A binder for this site has to cover exposed hydrocarbon without stranding the charged groups beside it. The target, an HTH marR-type domain-containing protein from Alphaproteobacteria, presents helices on which leucine, alanine, proline and valine lie among glutamates and an arginine, with a largely polar loop nearby. Every statement about binding here rests on computed structures and computed scores, and none comes from an experiment.

Target sequence: MDQAPIIPLLEAIELFKCSTPMFQSKFDYAILVLVAGAERRSEDCTMTQIQRRLGVSYPTARRAIQRLVDVKIVKISSSQEDSRSTCLVFTENGRQKFGQFADQVSLEFTRLKPVLSA

Starting minibinder, 94 residues: SEAEFQRLKAEGRRVFKAALRAVRRGDKRAIRRATRRLERLTRRMKRVVAAASPAQLYLFDLAHRILKPGVNLLKGGNRYNTIQLLKLAIRIFA

Predicted complex (target, then binder):
């Protein structure tokens, strides 16, 4: 029943998300996590998959994605499985910036972990 | 003592509210005042042996470290993020 260790972790993650300039619109974090996850699994991250996972209309998903493209965090590419389908991949700049975020989150988990073990 | 920690936490919530108002107004002097209050409060909280809430102390210190740049948080897109952060901090430390 004790949820104490996980709740402070979730709160820390939310604080850190709010402090990260790369995540300015409400969908940015969710989109970039989907792109990162697909990259880790060596899978395409398609526009349709993003829309479905966000639970929003296609125009809403497209606008959110376009903002991230405009600031050069991600780019649109053709799907390897279907060249008529588009997918989202990190730019080199986006991968570097998301990696920096991930490193900082890892550092904060290291700081929090001893606190949660008490 | 736990009572002292709870009093400091309540003061912290008031500082976050003051900081939120200052950021919304763009009031640089008020932001500097709130940042200094937060720094002093964090130091006081760290001296309290609050064994009952070490996670809360960690979260408060994290919020302080993020807000430490003070007026520089108004630059670029940081103002919006700072407002969201302060709203969240107010909820966490309610």
């Amino acid at each position: 029943m004790d949820q104490a260790p996980i709740i402070p972790l979730l709160e820390a993650i939310e604080l850190f998300k709010c402090s990260t300039p790369m995540f300015q619109s409400k969908f940015d974090y969710a989109i970039l996590v989907l792109v990162a996850g697909a990259e880790r699994r060596s899978e395409d991250c398609t526009m349709t998959q993003i829309q479905r996972r966000l639970g929003v209309s296609y125009p809403t998903a497209r606008r959110a994605i376009q903002r991230l493209v405009d600031v050069k965090i991600v780019k649109i590419s053709s799907s390897q499985e279907d060249s008529r389908s588009t997918c989202l991949v990190f730019t080199e700049n986006g991968r570097q910036k998301f990696g920096q975020f991930a490193d900082q989150v890892s550092l904060e988990f290291t700081r929090l972990k001893p606190v949660l073990s008490a | 003592s736990e009572a002292e920690f709870q009093r400091l936490k309540a003061e912290g919530r008031r500082v976050f509210k003051a900081a939120l108002r200052a950021v919304r107004r763009g009031d640089k002097r008020a932001i500097r005042r709130a940042t200094r209050r937060l720094e002093r409060l964090t130091r006081r909280m760290k001296r309290v042996v609050a064994a009952a809430s070490p996670a809360q102390l960690y979260l408060f210190d994290l919020a302080h470290r993020i807000l430490k740049p003070g007026v520089n948080l108004l630059k670029g897109g940081n103002r919006y993020n700072t407002i969201q952060l302060l709203k969240l901090a107010i909820r966490i430390f309610a």

The binder meets the target with its third and fourth helices. Each variant is made from the running best and compared with it, beginning with the starting design.

Phenylalanine in place of Leu62, on the binder's third helix, is predicted to be damaging. The leucine lies against the target's Ala12, Leu15 and Glu108. With the aromatic ring, the binder can no longer be placed reliably, so there are no new contacts to interpret. The ring may be hard to accommodate in this arrangement of the helices.

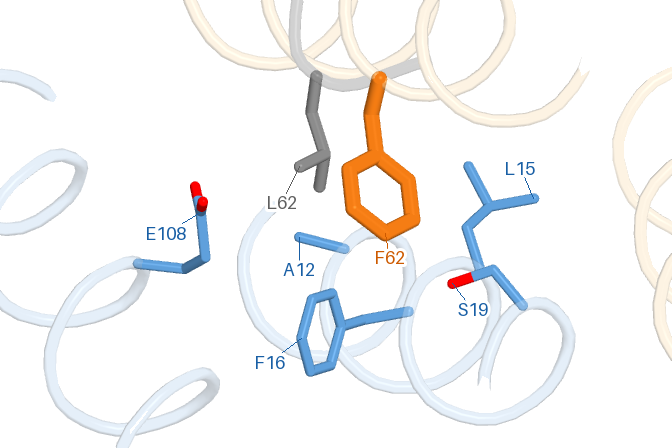
Phenylalanine (orange) in place of binder Leu62 (gray), with target Ala12, Leu15, Phe16, Ser19 and Glu108 in blue. Dashes in these pictures mark polar contacts in a single prediction; the discussion ignores those that don't recur across predictions.

Valine in place of Ile92, near the end of the binder's fourth helix, is inferior by the score. Isoleucine rests on the target's Glu11 and Leu15. Valine keeps the branched shape but is one carbon smaller, and the modelled complex becomes uncertain, perhaps because the shorter side chain covers less of that surface.

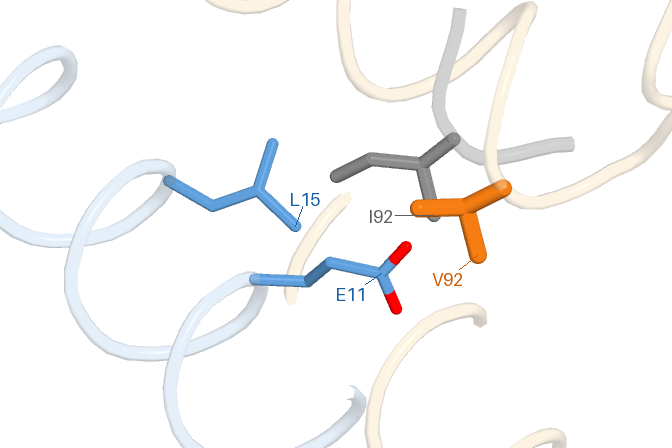
Valine in place of binder Ile92, beside target Glu11 and Leu15.

Phenylalanine in place of Gln84, also on the fourth helix, scores below the running best. The glutamine only grazes the target's Cys18. A ring could in principle bury more of that sulfur-bearing side chain, but no dependable binding arrangement emerges, and the contacts do not explain the loss.

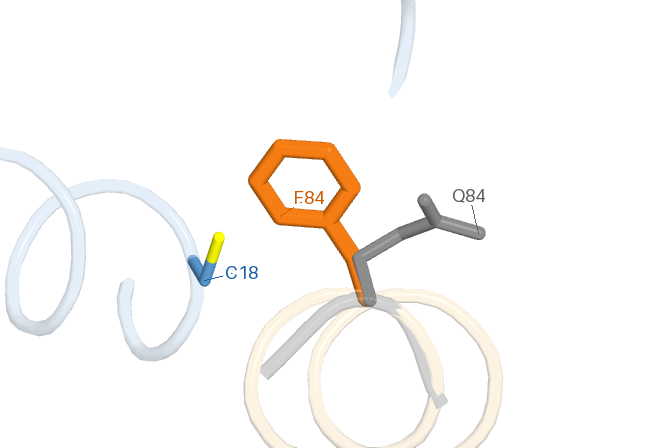
Phenylalanine in place of binder Gln84, overlaid on the earlier pose near target Cys18.

Lysine in place of Pro54, on the third helix, is predicted to be damaging. The proline makes a nonpolar contact with the target's Val115, whereas the variant has no well-defined position on the target. A flexible, charged side chain is plausibly a poorer partner for valine than a compact hydrocarbon ring.

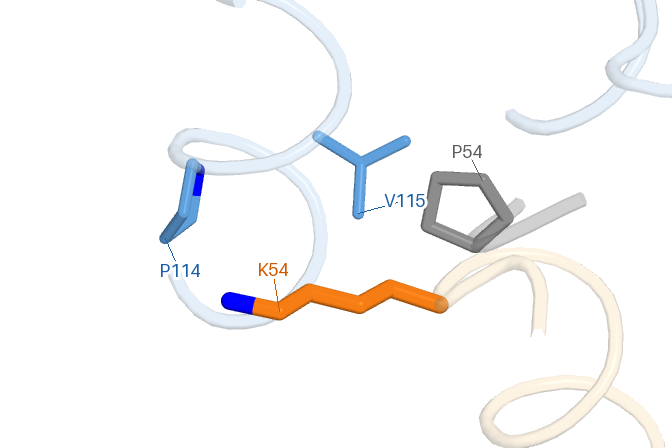
Lysine in place of binder Pro54, with target Pro114 and Val115.

With alanine in place of Leu62, the binder is inferior by the score. A lone methyl group is unlikely to span the target's Ala12, Leu15 and Glu108 as leucine does. Lost packing is a reasonable inference, although the variant's placement is too doubtful to show it.

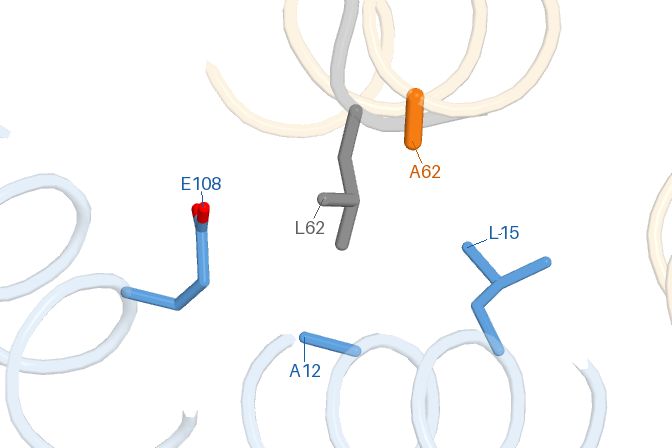
Alanine in place of binder Leu62, overlaid on the earlier pose with target Ala12, Leu15 and Glu108.

Glutamine in place of the binder's Ile92 is predicted to be damaging. It puts a polar amide where hydrocarbon meets the target's Glu11 and Leu15, and the docking becomes unreliable. Taken with the valine result, this suggests that both reach and nonpolar character matter here.

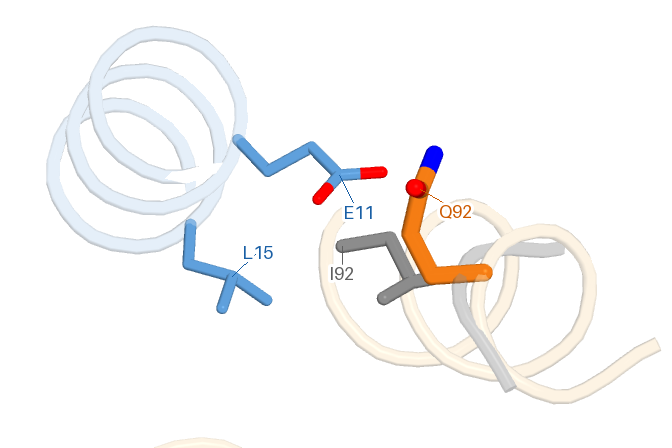
Glutamine in place of binder Ile92, overlaid on the earlier pose with target Glu11 and Leu15.

Serine in place of Asn78, in the loop before the binder's fourth helix, is inferior to the running best by the score. The asparagine just brushes the target's Pro21, yet the serine variant yields no trustworthy complex. So slight a contact does not account for the result.

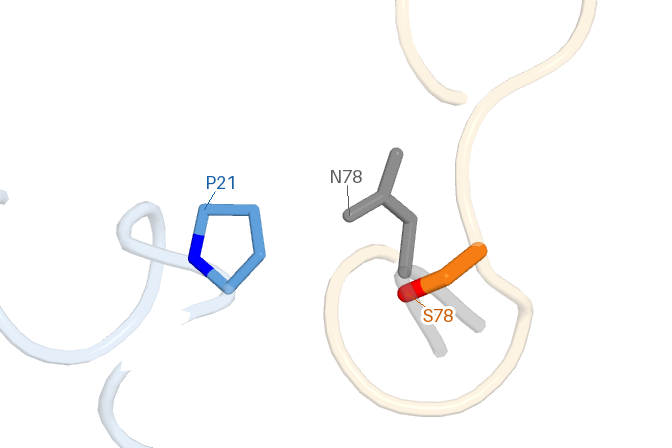
Serine in place of binder Asn78, overlaid on the earlier pose near target Pro21.

Phenylalanine in place of Arg65, on the third helix, is predicted to be damaging. The arginine forms a salt bridge with the target's Glu108 while sitting near the like charge of its Arg111. Phenylalanine removes attraction and repulsion together, and leaves the binder's position unresolved. The salt bridge is probably worth more than the repulsion costs.

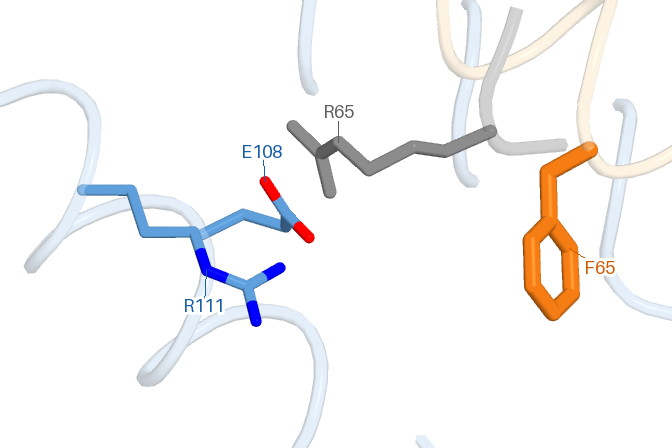
Phenylalanine in place of binder Arg65, overlaid on the earlier pose with target Glu108 and Arg111.

Leucine in place of Ala55, early in the third helix, gives an inferior score. The alanine's methyl sits against the target's Pro8. Leucine may crowd this close approach, though the prediction offers no firm geometry to confirm it.

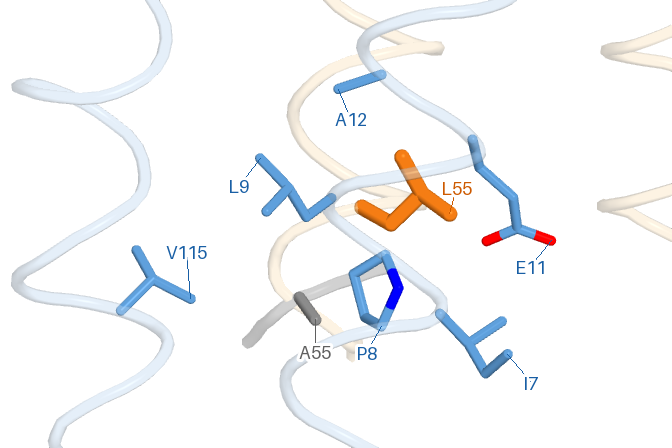
Leucine in place of binder Ala55, overlaid on the earlier pose among target Ile7, Pro8, Leu9, Glu11, Ala12 and Val115.

Histidine in place of Leu88, on the fourth helix, is predicted to be damaging. Leucine lies across the target's Glu14 and Leu15, and the variant finds no convincing fit. A flat, polar imidazole presumably matches the target leucine less well. The starting design is still the running best.

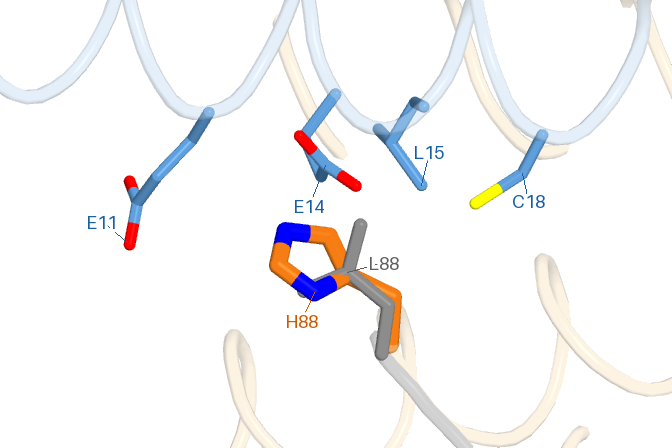
Histidine in place of binder Leu88, with target Glu11, Glu14, Leu15 and Cys18.

Serine in place of Pro69, within the third helix, is predicted to be strongly advantageous. The proline has no steady contact with the target, and serine only skims its Leu15 and Ser19, but the whole binder shifts. Binder Tyr58 gains packing against target Pro8 and Glu108, and binder Arg65 against target Arg111. Meanwhile binder Ala55 leaves target Pro8, and binder Leu59 leaves target Glu11 and Ala12.

Serine's own contacts seem too light to explain so large a gain. Proline lacks the backbone NH needed for helical hydrogen bonding, so replacing it may let the helix settle differently against the target. This variant becomes the running best, and Ser69 is carried forward.

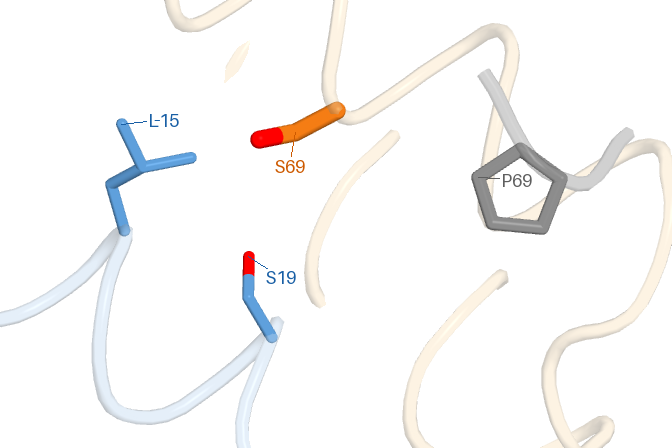
Serine in place of binder Pro69, with the old binder overlaid on the new pose near target Leu15 and Ser19.

Tryptophan in place of Tyr80, on the fourth helix, is predicted to be tolerated, scoring about the same as the running best. Either ring lies along the target loop at Gln24, Ser25 and Lys26, while binder Leu85 loses its contact with target Cys18 in the variant. The larger ring finds no additional partner, and tyrosine is retained.

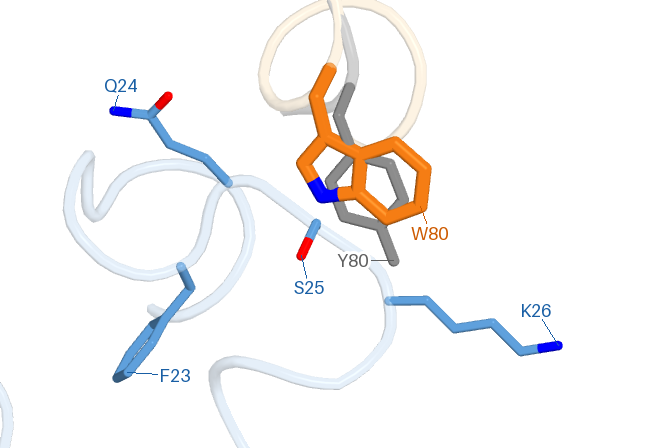
Tryptophan in place of binder Tyr80, with target Phe23, Gln24, Ser25 and Lys26.

Glutamine in place of the binder's Arg65 is far inferior by the score. The salt bridge to target Glu108 and the packing against target Arg111 give way to glancing contacts with its Leu15, Phe16 and Arg111. Binder Tyr58 also loses touch with target Val115. Since neither an aromatic nor a neutral polar replacement serves, the positive charge is probably what this position needs.

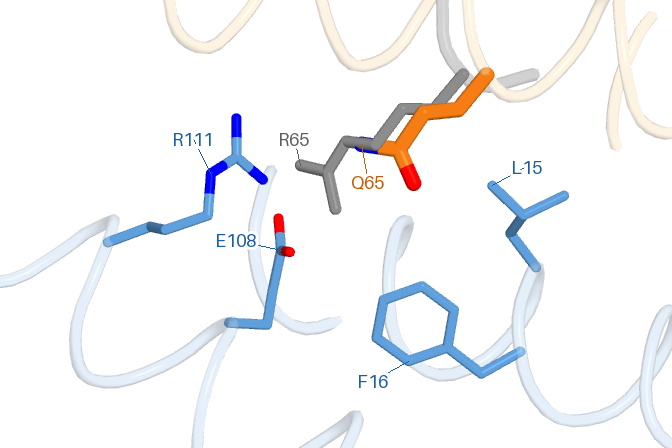
Glutamine in place of binder Arg65, with target Leu15, Phe16, Glu108 and Arg111.

Leucine in place of Tyr58, on the third helix, is predicted to be severely damaging. Tyrosine contacts the target's Pro8, Glu108, Arg111, Leu112 and Val115, and hydrogen bonds to Glu108. Leucine keeps only Pro8 and Leu112, and binder Arg65 stops packing against target Arg111. Tyrosine appears to suit this mixed surface because it combines a broad ring with a polar tip.

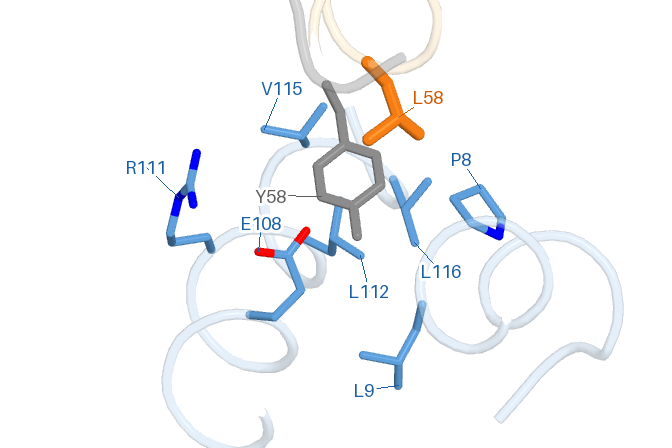
Leucine in place of binder Tyr58, with target residues including Pro8, Glu108, Arg111, Leu112 and Val115.

Isoleucine in place of the binder's Leu62 gives a far inferior score. In the shifted pose, leucine sits on the target's Pro8 and Ala12; with its isomer, the complex cannot be modelled with any assurance. The two have the same size and similar hydrophobicity, which points to shape: branching next to the backbone may suit neither the helix nor the patch.

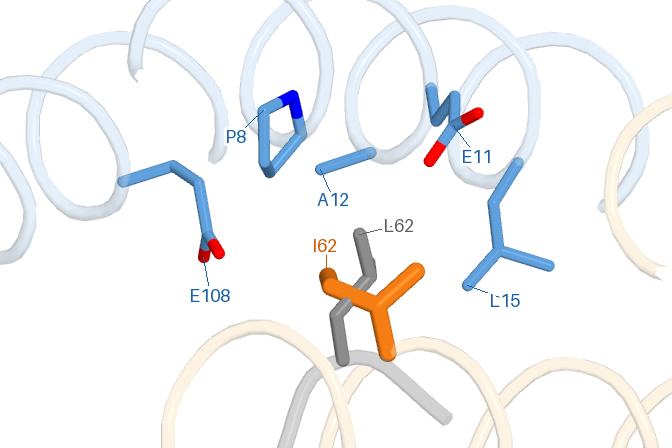
Isoleucine in place of binder Leu62, with target Pro8, Glu11, Ala12, Leu15 and Glu108.

Arginine in place of the binder's Leu62 is predicted to be damaging. It trades nonpolar contact with target Pro8 and Ala12 for a salt bridge to target Glu11. Elsewhere, binder Ile92 gains contact with target Leu15, and binder Leu59 loses target Pro8. The new ion pair apparently does not repay the lost packing and the cost of drawing a charge partly out of water.

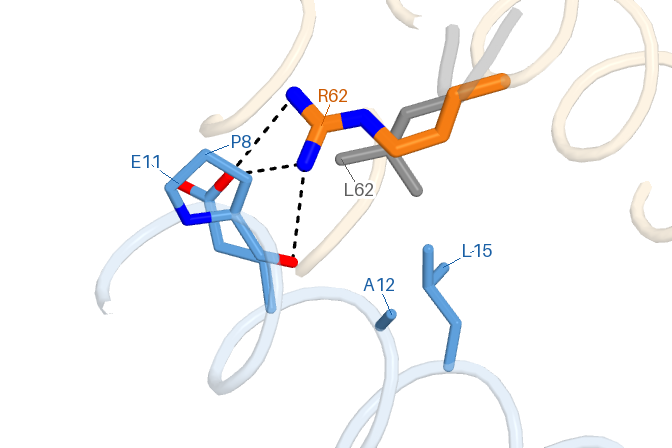
Arginine in place of binder Leu62, with target Pro8, Glu11, Ala12 and Leu15.

With aspartate in place of Tyr80, the binder is far inferior by the score. The ring that covers the target's Gln24, Ser25 and Lys26 is gone, and no credible docking remains. Even with a lysine nearby, a short carboxylate seems unable to replace that broad surface.

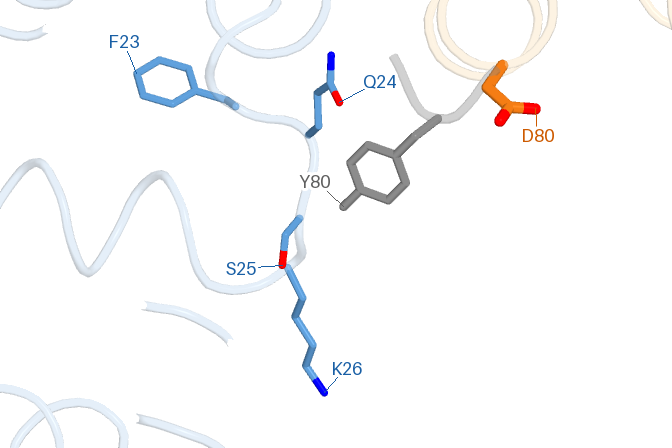
Aspartate in place of binder Tyr80, with target Phe23, Gln24, Ser25 and Lys26.

Phenylalanine in place of the binder's Tyr80 is predicted to be tolerated. It keeps the contacts with target Gln24 and Ser25 and gives up Lys26, with little change in score. All three aromatic side chains perform alike, suggesting that the ring matters and the hydroxyl is dispensable. The running best keeps its tyrosine.

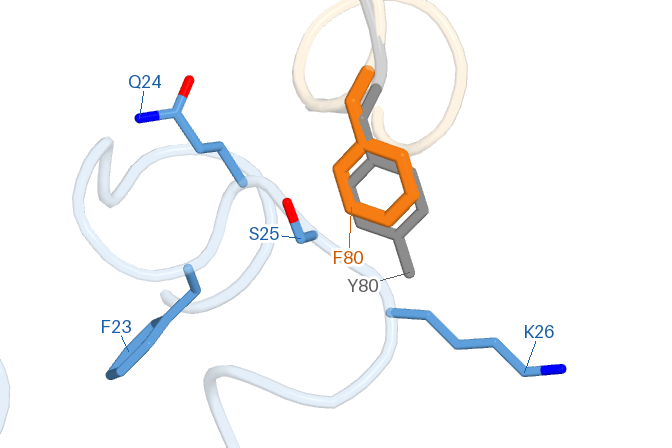
Phenylalanine in place of binder Tyr80, with target Phe23, Gln24, Ser25 and Lys26.

Phenylalanine in place of Leu62, now in the binder carrying Ser69, is superior by the score and becomes the running best. Where leucine touches the target's Pro8 and Ala12, the ring covers Glu11, Ala12 and Leu15, and binder Ser69 gains a hydrogen bond to target Ser19. Binder Tyr58 and Leu59 both lose target Pro8, and binder Arg65 loses its packing against target Arg111.

The same substitution is predicted to be damaging in the starting design, and the two backgrounds differ only at position 69. The shift that accompanies serine plausibly gives the ring room to lie against the target helix.

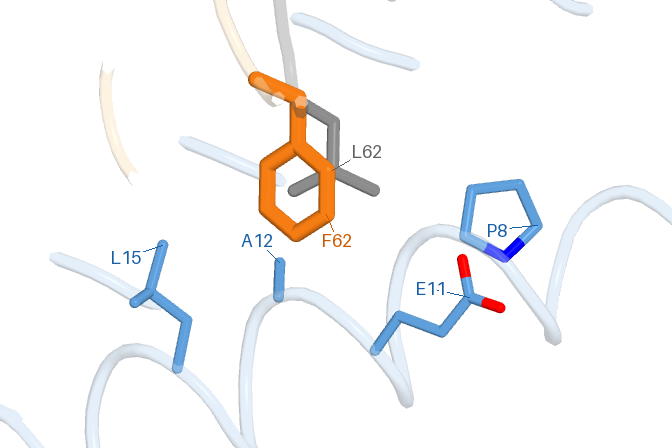
Phenylalanine in place of binder Leu62, with target Pro8, Glu11, Ala12 and Leu15.

The best design overall carries serine in place of Pro69 and phenylalanine in place of Leu62. It is far superior to the start by the score, and its interface is predicted with confidence.

Final sequence: SEAEFQRLKAEGRRVFKAALRAVRRGDKRAIRRATRRLERLTRRMKRVVAAASPAQLYLFDFAHRILKSGVNLLKGGNRYNTIQLLKLAIRIFA

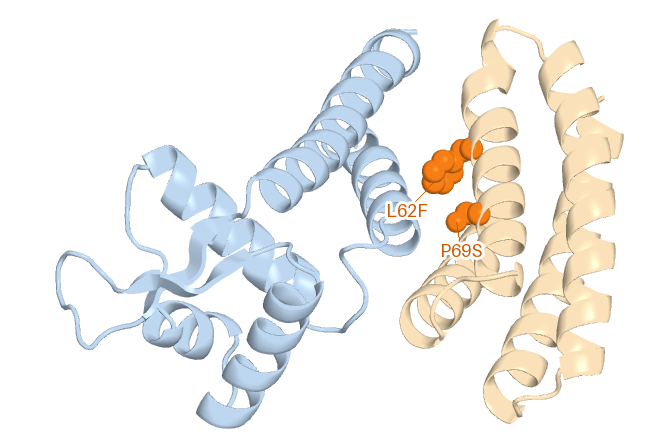
The final complex, with the target in pale blue, the binder in pale orange, and binder Phe62 and Ser69 as orange spheres.

On the binder's third helix, the predictions favor a tyrosine at 58 that contacts target Leu112 and hydrogen bonds to Glu108, and a positive side chain at 65 that pairs with the same glutamate. They favor serine over proline at 69 and, once serine is present, phenylalanine at 62 across target Glu11, Ala12 and Leu15. Binder Asp61 also pairs with target Arg111, and binder Ile66 touches target Leu15, though no variant tests either.

On the fourth helix, they favor an aromatic ring at 80 against the target loop. Leucine at 88 and isoleucine at 92, which cover target Glu11, Glu14 and Leu15 between them, are preferred to the replacements tried in the starting design. Binder Asn81 and Leu85, both untested, meet target Cys18, and Asn81 hydrogen bonds to the backbone of target Phe23.

The choices to avoid, by these predictions, are proline at 69, a neutral residue at 65, loss of the ring at 58 or 80, a very small, charged or beta-branched side chain at 62, and polar replacements at 88 or 92. The modelled target wants well-fitted nonpolar cover around Ala12 and Leu15, polar partners for Glu108, and a ring against its loop.